Scientist: The target is centromere protein Q from Boreoeutheria: MSRQPEKDNEQQTLLNIQQNLQIATTQRLEEKIQKLQKQLSDLKLSNKSMKIQLTRVNVLKDKTIEKLRQSLTQVEAMKGKAGMKTDNLKTTLHSAKQEARGDKDKVHQLLDAVTPELCTAKSTLDKVPGQQQELSDFRETIMKMLGFNMRTADKEIINHLRLIIQDYEASNKSKIASDCETGQDNE

The starting minibinder is: SNSDKEAARILRKLIGILEEMIPKLEEMAEKSKGEPGKQEQIENFIEILRLIIIIFKYQLKKLE

This is the structural model for those sequences.
Amino acid sequence: MSRQPEKDNEQQTLLNIQQNLQIATTQRLEEKIQKLQKQLSDLKLSNKSMKIQLTRVNVLKDKTIEKLRQSLTQVEAMKGKAGMKTDNLKTTLHSAKQEARGDKDKVHQLLDAVTPELCTAKSTLDKVPGQQQELSDFRETIMKMLGFNMRTADKEIINHLRLIIQDYEASNKSKIASDCETGQDNE
Amino acid sequence: SNSDKEAARILRKLIGILEEMIPKLEEMAEKSKGEPGKQEQIENFIEILRLIIIIFKYQLKKLE
């Protein structure tokens, strides 16, 4: 037992050095663990923040897409409605042009049919002035041209013709007052 | 259009015929001064022809 006091003191010194190295290594590893735990916590918070931002961006994107989809639907509906209105106006214009052409053709045919009769009545009246029968024939031709009954009073015919003239004058004034150049330049 | 030109030609001819008839009817009305009913009939017919001429001139203006 007594032969070991210096050797026991050296062995205890070596054990103390080894324990101090183990303590220092353990402290360094504990510090590293604490650092890694803090880094992990910081990354978890960063991930949570990024998830929140991604959700916000997706909500804004979806709202923008829905707004654009609604705007596109409205534009398509307006285009369809404008197209239908244009087609209806084209049909109405075509029908009005067809009716006006038909009315011109009827007037032209009527004028062609009546002209020889008027020329004959005039020639007859020129040859025998003051003949009541030739005047009656000429009057009959005029009344047929106008579509009046031979029994219609002259005053009624005069009033009717004056109303027709008033309609022409009213139509002409309305056309000038309300329209662009199309009604004036395209005769 | 050719249709409008032909209609205009016929209208000018009809207007010419009616305009030549008016002075003849005016002379007939003057000779009928002693017969007030006959004079009025002729004068009313002259007025009818004048109104027809106005209408034809409006139609002619549309074609020209």
């Amino acid at each position: 037992m007594s032969r070991q006091p210096e050797k026991d003191n050296e062995q205890q010194t070596l054990l103390n050095i080894q324990q101090n190295l183990q303590i220092a290594t353990t402290q360094r590893l504990e510090e590293k663990i604490q650092k890694l735990q803090k880094q992990l916590s910081d990354l978890k918070l960063s991930n949570k923040s990024m998830k929140i931002q991604l959700t916000r961006v997706n909500v804004l994107k979806d709202k923008t897409i829905e707004k654009l989809r609604q705007s596109l639907t409205q534009v398509e509906a307006m285009k369809g409605k404008a197209g239908m209105k244009t087609d209806n106006l084209k049909t109405t214009l075509h029908s009005a042009k067809q009716e006006a052409r038909g009315d011109k053709d009827k007037v032209h045919q009527l004028l062609d049919a009546v002209t020889p009769e008027l020329c004959t009545a005039k020639s007859t009246l020129d040859k025998v002035p003051g003949q009541q029968q030739e005047l009656s024939d000429f009057r009959e031709t005029i009344m047929k041209m106008l579509g009046f009954n031979m029994r219609t009073a002259d005053k009624e015919i005069i009033n009717h013709l004056r109303l027709i003239i008033q309609d022409y004058e009213a139509s002409n004034k309305s056309k000038i007052a309300s329209d662009c150049e199309t009604g004036q330049d395209n005769e | 259009s050719n249709s409008d030109k032909e209609a205009a030609r016929i209208l000018r001819k009809l207007i010419g015929i009616l305009e030549e008839m008016i002075p003849k009817l005016e002379e007939m009305a003057e000779k009928s001064k002693g017969e007030p009913g006959k004079q009025e009939q002729i004068e009313n017919f002259i007025e009818i022809l004048r109104l027809i001429i106005i209408i034809f001139k409006y139609q002619l203006k549309k074609l020209e």

How does it sit?

Colleague: Its two helices lie against a helical surface of the target. On the first, binder I10, L11 and L14 meet target L111, while binder E20 and K24 form salt bridges with target K122 and D126. On the second, binder F45, I48, L51, I52 and I55 cover a largely hydrophobic stretch from target L135 to I165. All structures and binding changes here are computed, not measured.

Scientist: What does the first trial, E20K with L49A, do?

Colleague: It is expected to reduce affinity. Binder E20 pairs with target K122, and binder L49 rests on target I142. The variant has no reliable pose, but lysine would face a like charge and alanine would leave a gap. Either could matter, and the starting design remains the template.

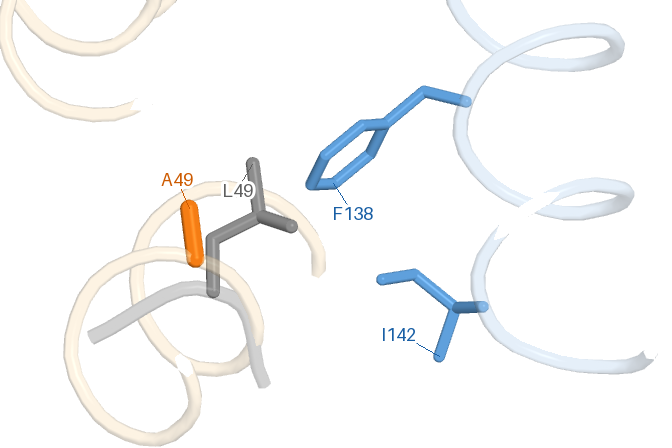
Binder L49A near target F138 and I142, with the old side chain gray, the new one orange and target residues blue. In every panel, a dashed line is a polar contact in that particular model; the discussion ignores those that don't recur across predictions.

Scientist: And L51V with E64R?

Colleague: Expected affinity falls sharply, and the model cannot place the binder confidently. Binder L51 nestles among target I158, L161, R162 and I165, whereas binder E64 has no steady partner. Valine's shorter reach and poorer fit to a helix are plausible causes, though the edits aren't separated.

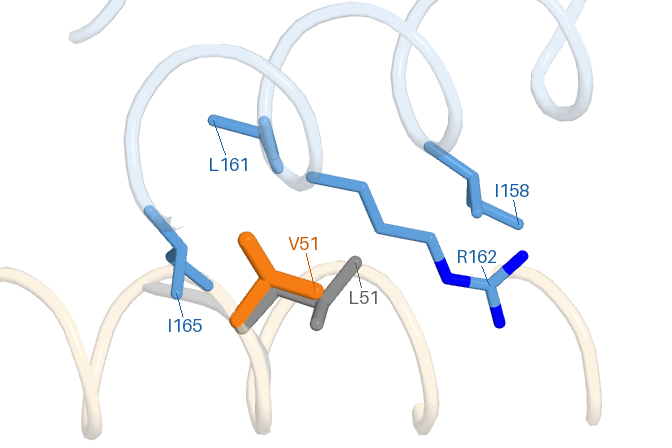
Binder L51V, overlaid on the earlier pose, with target I158, L161, R162 and I165.

Scientist: What about L14F alone?

Colleague: Affinity is expected to stay about the same. The leucine touches target L111 and T115; the ring keeps L111 and trades T115 for V114, L118 and M145. Elsewhere, binder F45 loses target I142. The site seems to accept bulk without rewarding it, so the template stands.

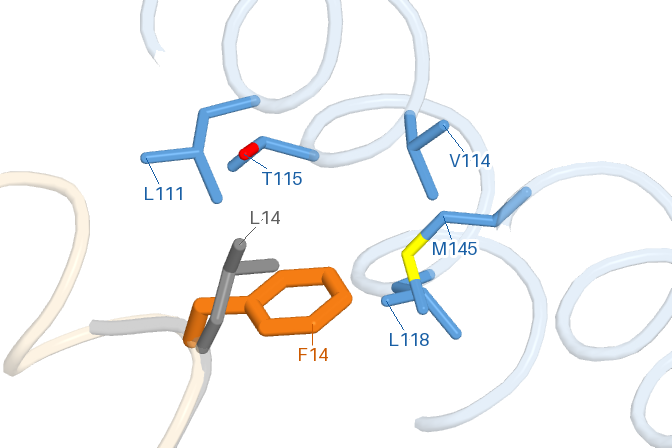
Binder L14F with target L111, V114, T115, L118 and M145.

Scientist: How do L14R and I52D fare?

Colleague: They are expected to reduce affinity greatly, and no trustworthy pose emerges. Both put charges on hydrophobic contacts: binder L14 against target L111, and binder I52 against target M145 and L146. Stripping water from a charge without giving it a partner is costly, which may explain the result.

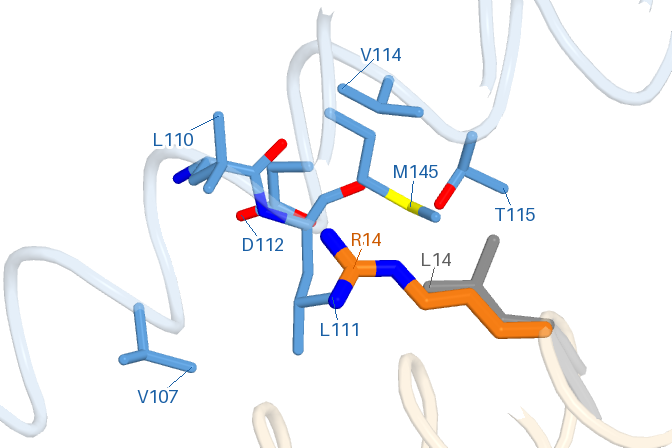
Binder L14R, overlaid on the earlier pose, near target L111, D112, T115 and M145.

Scientist: Next is F45V with E64A.

Colleague: A large loss of affinity is expected, with the pose unresolved. Binder F45 spreads over target L135, F138, R139, I142 and M143. A short, branched valine may neither reach that surface nor support the helix well, although E64A could contribute.

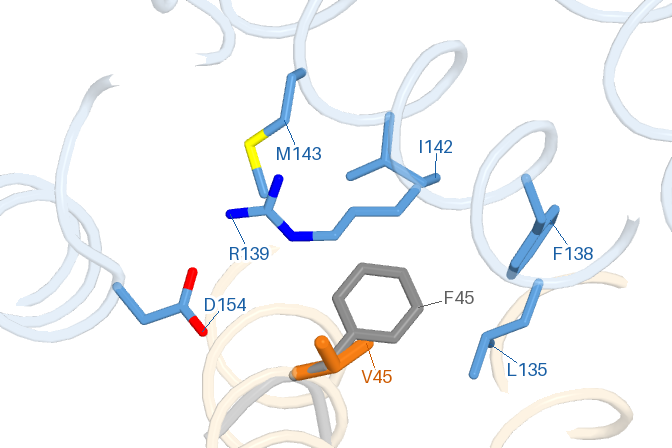
Binder F45V, overlaid on the earlier pose, with target L135, F138, R139, I142 and M143.

Scientist: What happens with F56I?

Colleague: That edit is expected to reduce affinity. Binder F56 leans on target M145, and with isoleucine the binder's placement becomes uncertain. Since isoleucine is hydrophobic too, the ring's size or shape probably matters.

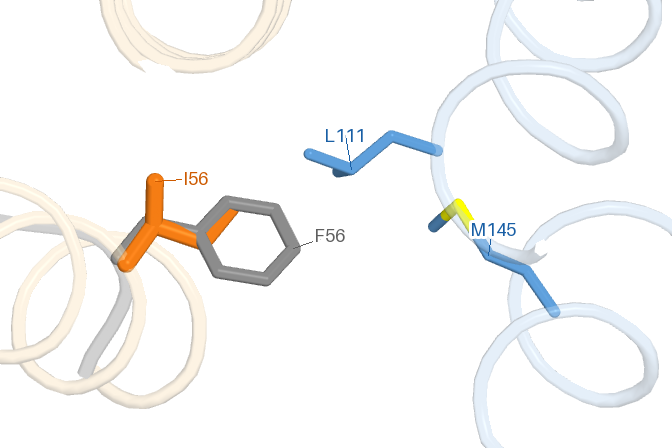
Binder F56I beside target L111 and M145.

Scientist: And K13L, E20Q, N44L and E47Y together?

Colleague: Expected affinity drops steeply, leaving no dependable pose. In the template, binder K13 touches target T115, and binder N44 touches target D154. Binder E20 and E47 form salt bridges with target K122 and R162, which neutral replacements cannot keep. That may be the cost, but no edit is isolated.

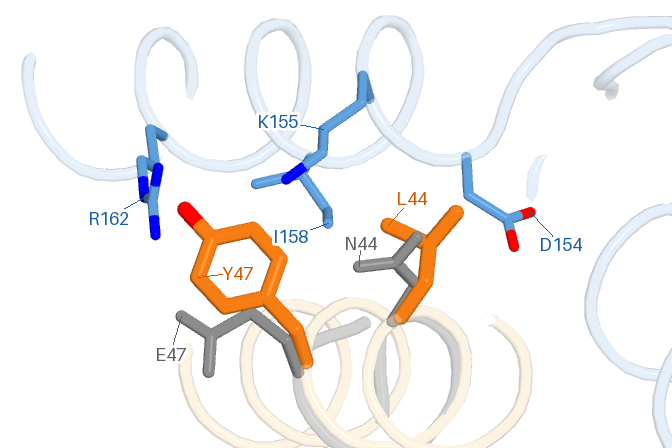
Binder N44L and E47Y, overlaid on the earlier pose, with target D154, K155, I158 and R162.

Scientist: What comes of E6R with L14N?

Colleague: The pair is expected to enhance affinity and becomes the template. Binder E6 sits near the like charge of target D112, and arginine turns that repulsion into a salt bridge. Binder N14 gives up target L111 but hydrogen-bonds to T115 and touches L118, so its polar group has a partner. Binder S3 also gains a hydrogen bond to target H108. Either edit could account for the gain.

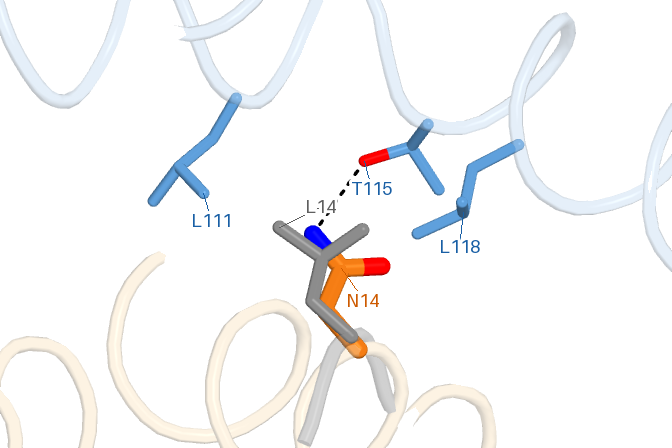
Binder L14N with target L111, T115 and L118.

Scientist: On that template, what does F45Q do?

Colleague: It is expected to enhance affinity, so it is carried forward. Glutamine keeps the ring's contacts with target F138 and R139 and loses I142. Binder L25 now reaches target F138, binder N14 packs against target T115, and binder K24 moves away from the like charge of target K122. Unlike valine, glutamine is long and suits helices, and it may fit better beside charged R139.

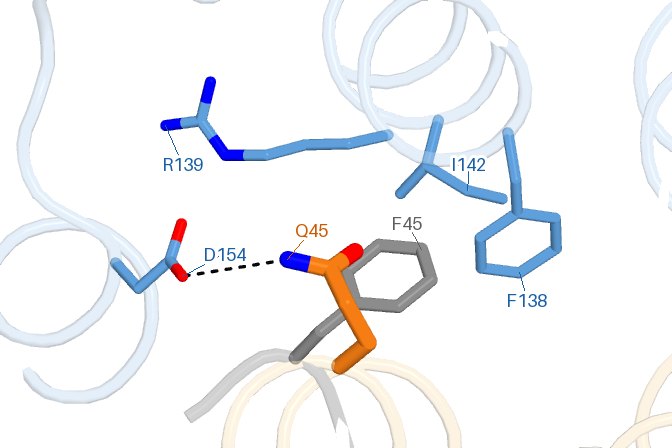
Binder F45Q with target F138, R139, I142 and D154.

Scientist: Now I42L, E47Q, I54V and I55V?

Colleague: That combination is expected to reduce affinity, so it is dropped. Binder L42 only grazes target L135, and binder Q47 loses the salt bridge to target R162. Both valines still meet target I165, but V55 no longer reaches L161. Binder I52 picks up that contact, apparently without offsetting the losses.

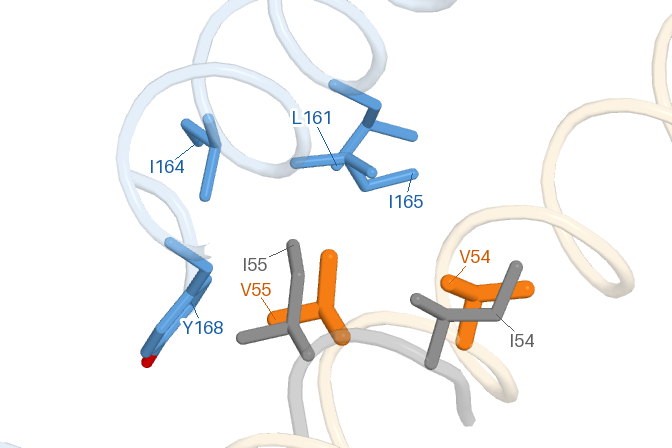
Binder I54V and I55V with target L161, I164, I165 and Y168.

Scientist: What of I17V, K38V, I48M and L51H?

Colleague: Affinity is expected to fall a long way, and the pose is in doubt. Binder I17 lies on target L118 and K122, and binder K38 hydrogen-bonds to the backbone of target G130, which a valine side chain cannot do. Binder I48 and L51 flank target I158, where polar histidine may fit poorly. The cause cannot be narrowed further.

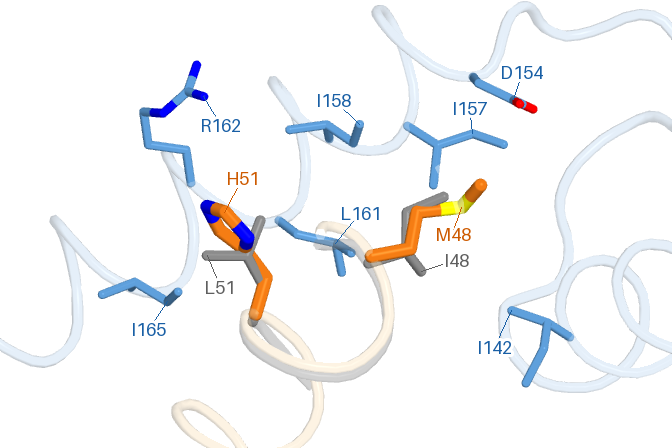
Binder I48M and L51H, overlaid on the earlier pose, near target I157, I158, L161 and I165.

Scientist: How about L18I, K38R, Y58M and Q59M?

Colleague: Together they are expected to enhance affinity, giving a new template. Binder I18 stays on target L118. Binder R38 keeps the bond to target G130 and adds one to Q132. Binder M58 loses tyrosine's hydrogen bond to target E169, but gains I165 and bonds through its backbone to Y168. Binder M59 swaps a hydrogen bond with target Y168 for packing on L111. Flexible methionines may suit these hydrophobic surfaces, though the credit belongs to the set.

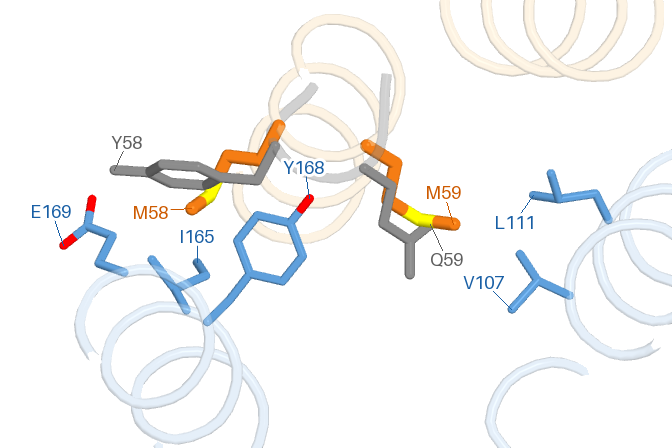
Binder Y58M and Q59M with target V107, L111, I165, Y168 and E169.

Scientist: And R6N with Q41K?

Colleague: They are expected to reduce affinity substantially. Binder N6 loses the salt bridge to target D112 and finds no steady partner. Binder Q41 only brushes target Q132, L135 and D154, and lysine brushes just D154. The lost charge pair is the likeliest cause, though the contacts hardly explain so large a drop.

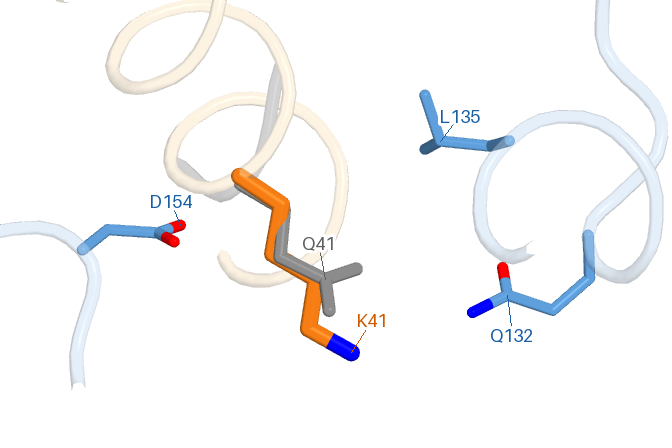
Binder Q41K near target Q132, L135 and D154.

Scientist: What does the trial of N14S with L51N show?

Colleague: Much weaker affinity is expected, so the template holds. Binder S14 keeps the hydrogen bond to target T115 but loses its packing on T115 and L118. Binder N51 lets go of target I158 and R162, leaving a polar amide against L161 and I165. Every replacement of L51 accompanies a large predicted loss, though always alongside other edits.

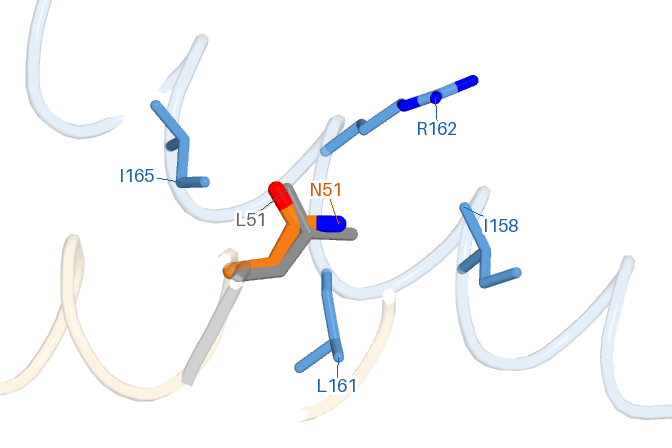
Binder L51N with target I158, L161, R162 and I165.

Scientist: And I10R with L60I?

Colleague: This pair is expected to enhance affinity and is kept. Binder R10 still lies on target L111, as isoleucine does, and adds a salt bridge to D112, while binder R6 gives up its own. Binder residue 60 has no steady contact either way. Binder D4 replaces S3 in bonding to target H108, and binder M21 and F56 gain target L118 and V114. Arginine's ability to both pack and pair may help, but it isn't tested alone.

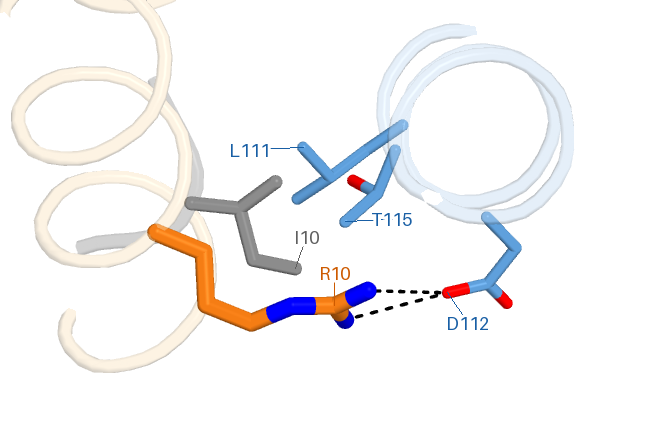
Binder I10R with target L111, D112 and T115.

Scientist: Which design is best overall?

Colleague: That last template, which carries E6R, I10R, L14N, L18I, K38R, F45Q, Y58M, Q59M and L60I. It has a confidently modelled interface and far higher expected affinity than the start. Its sequence is: SNSDKRAARRLRKNIGIIEEMIPKLEEMAEKSKGEPGRQEQIENQIEILRLIIIIFKMMIKKLE

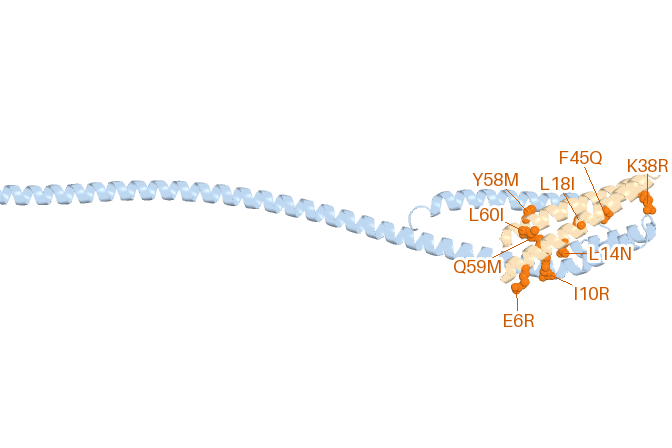
The final complex, with the target pale blue, the binder pale orange and the changed side chains as orange spheres.

Scientist: So what does this target want from a binder?

Colleague: The predictions favor a hydrophobic core with well-matched polar edges. Binder I48, L51, I52 and I55 cover target L146, I157, I158, L161 and I165, supported by the ring at binder 56 and methionines at 58 and 59. Around them, the favored designs offer arginine at 6 or 10 to target D112, glutamates at 20 and 47 to target K122 and R162, and arginine at 38 to target G130 and Q132. Asparagine at 14 and glutamine at 45 fit where they can both pack and find polar partners. The predictions argue against shrinking core side chains, putting polar or charged groups at 51 and 52, and giving up salt bridges, though most of that evidence comes from combined edits.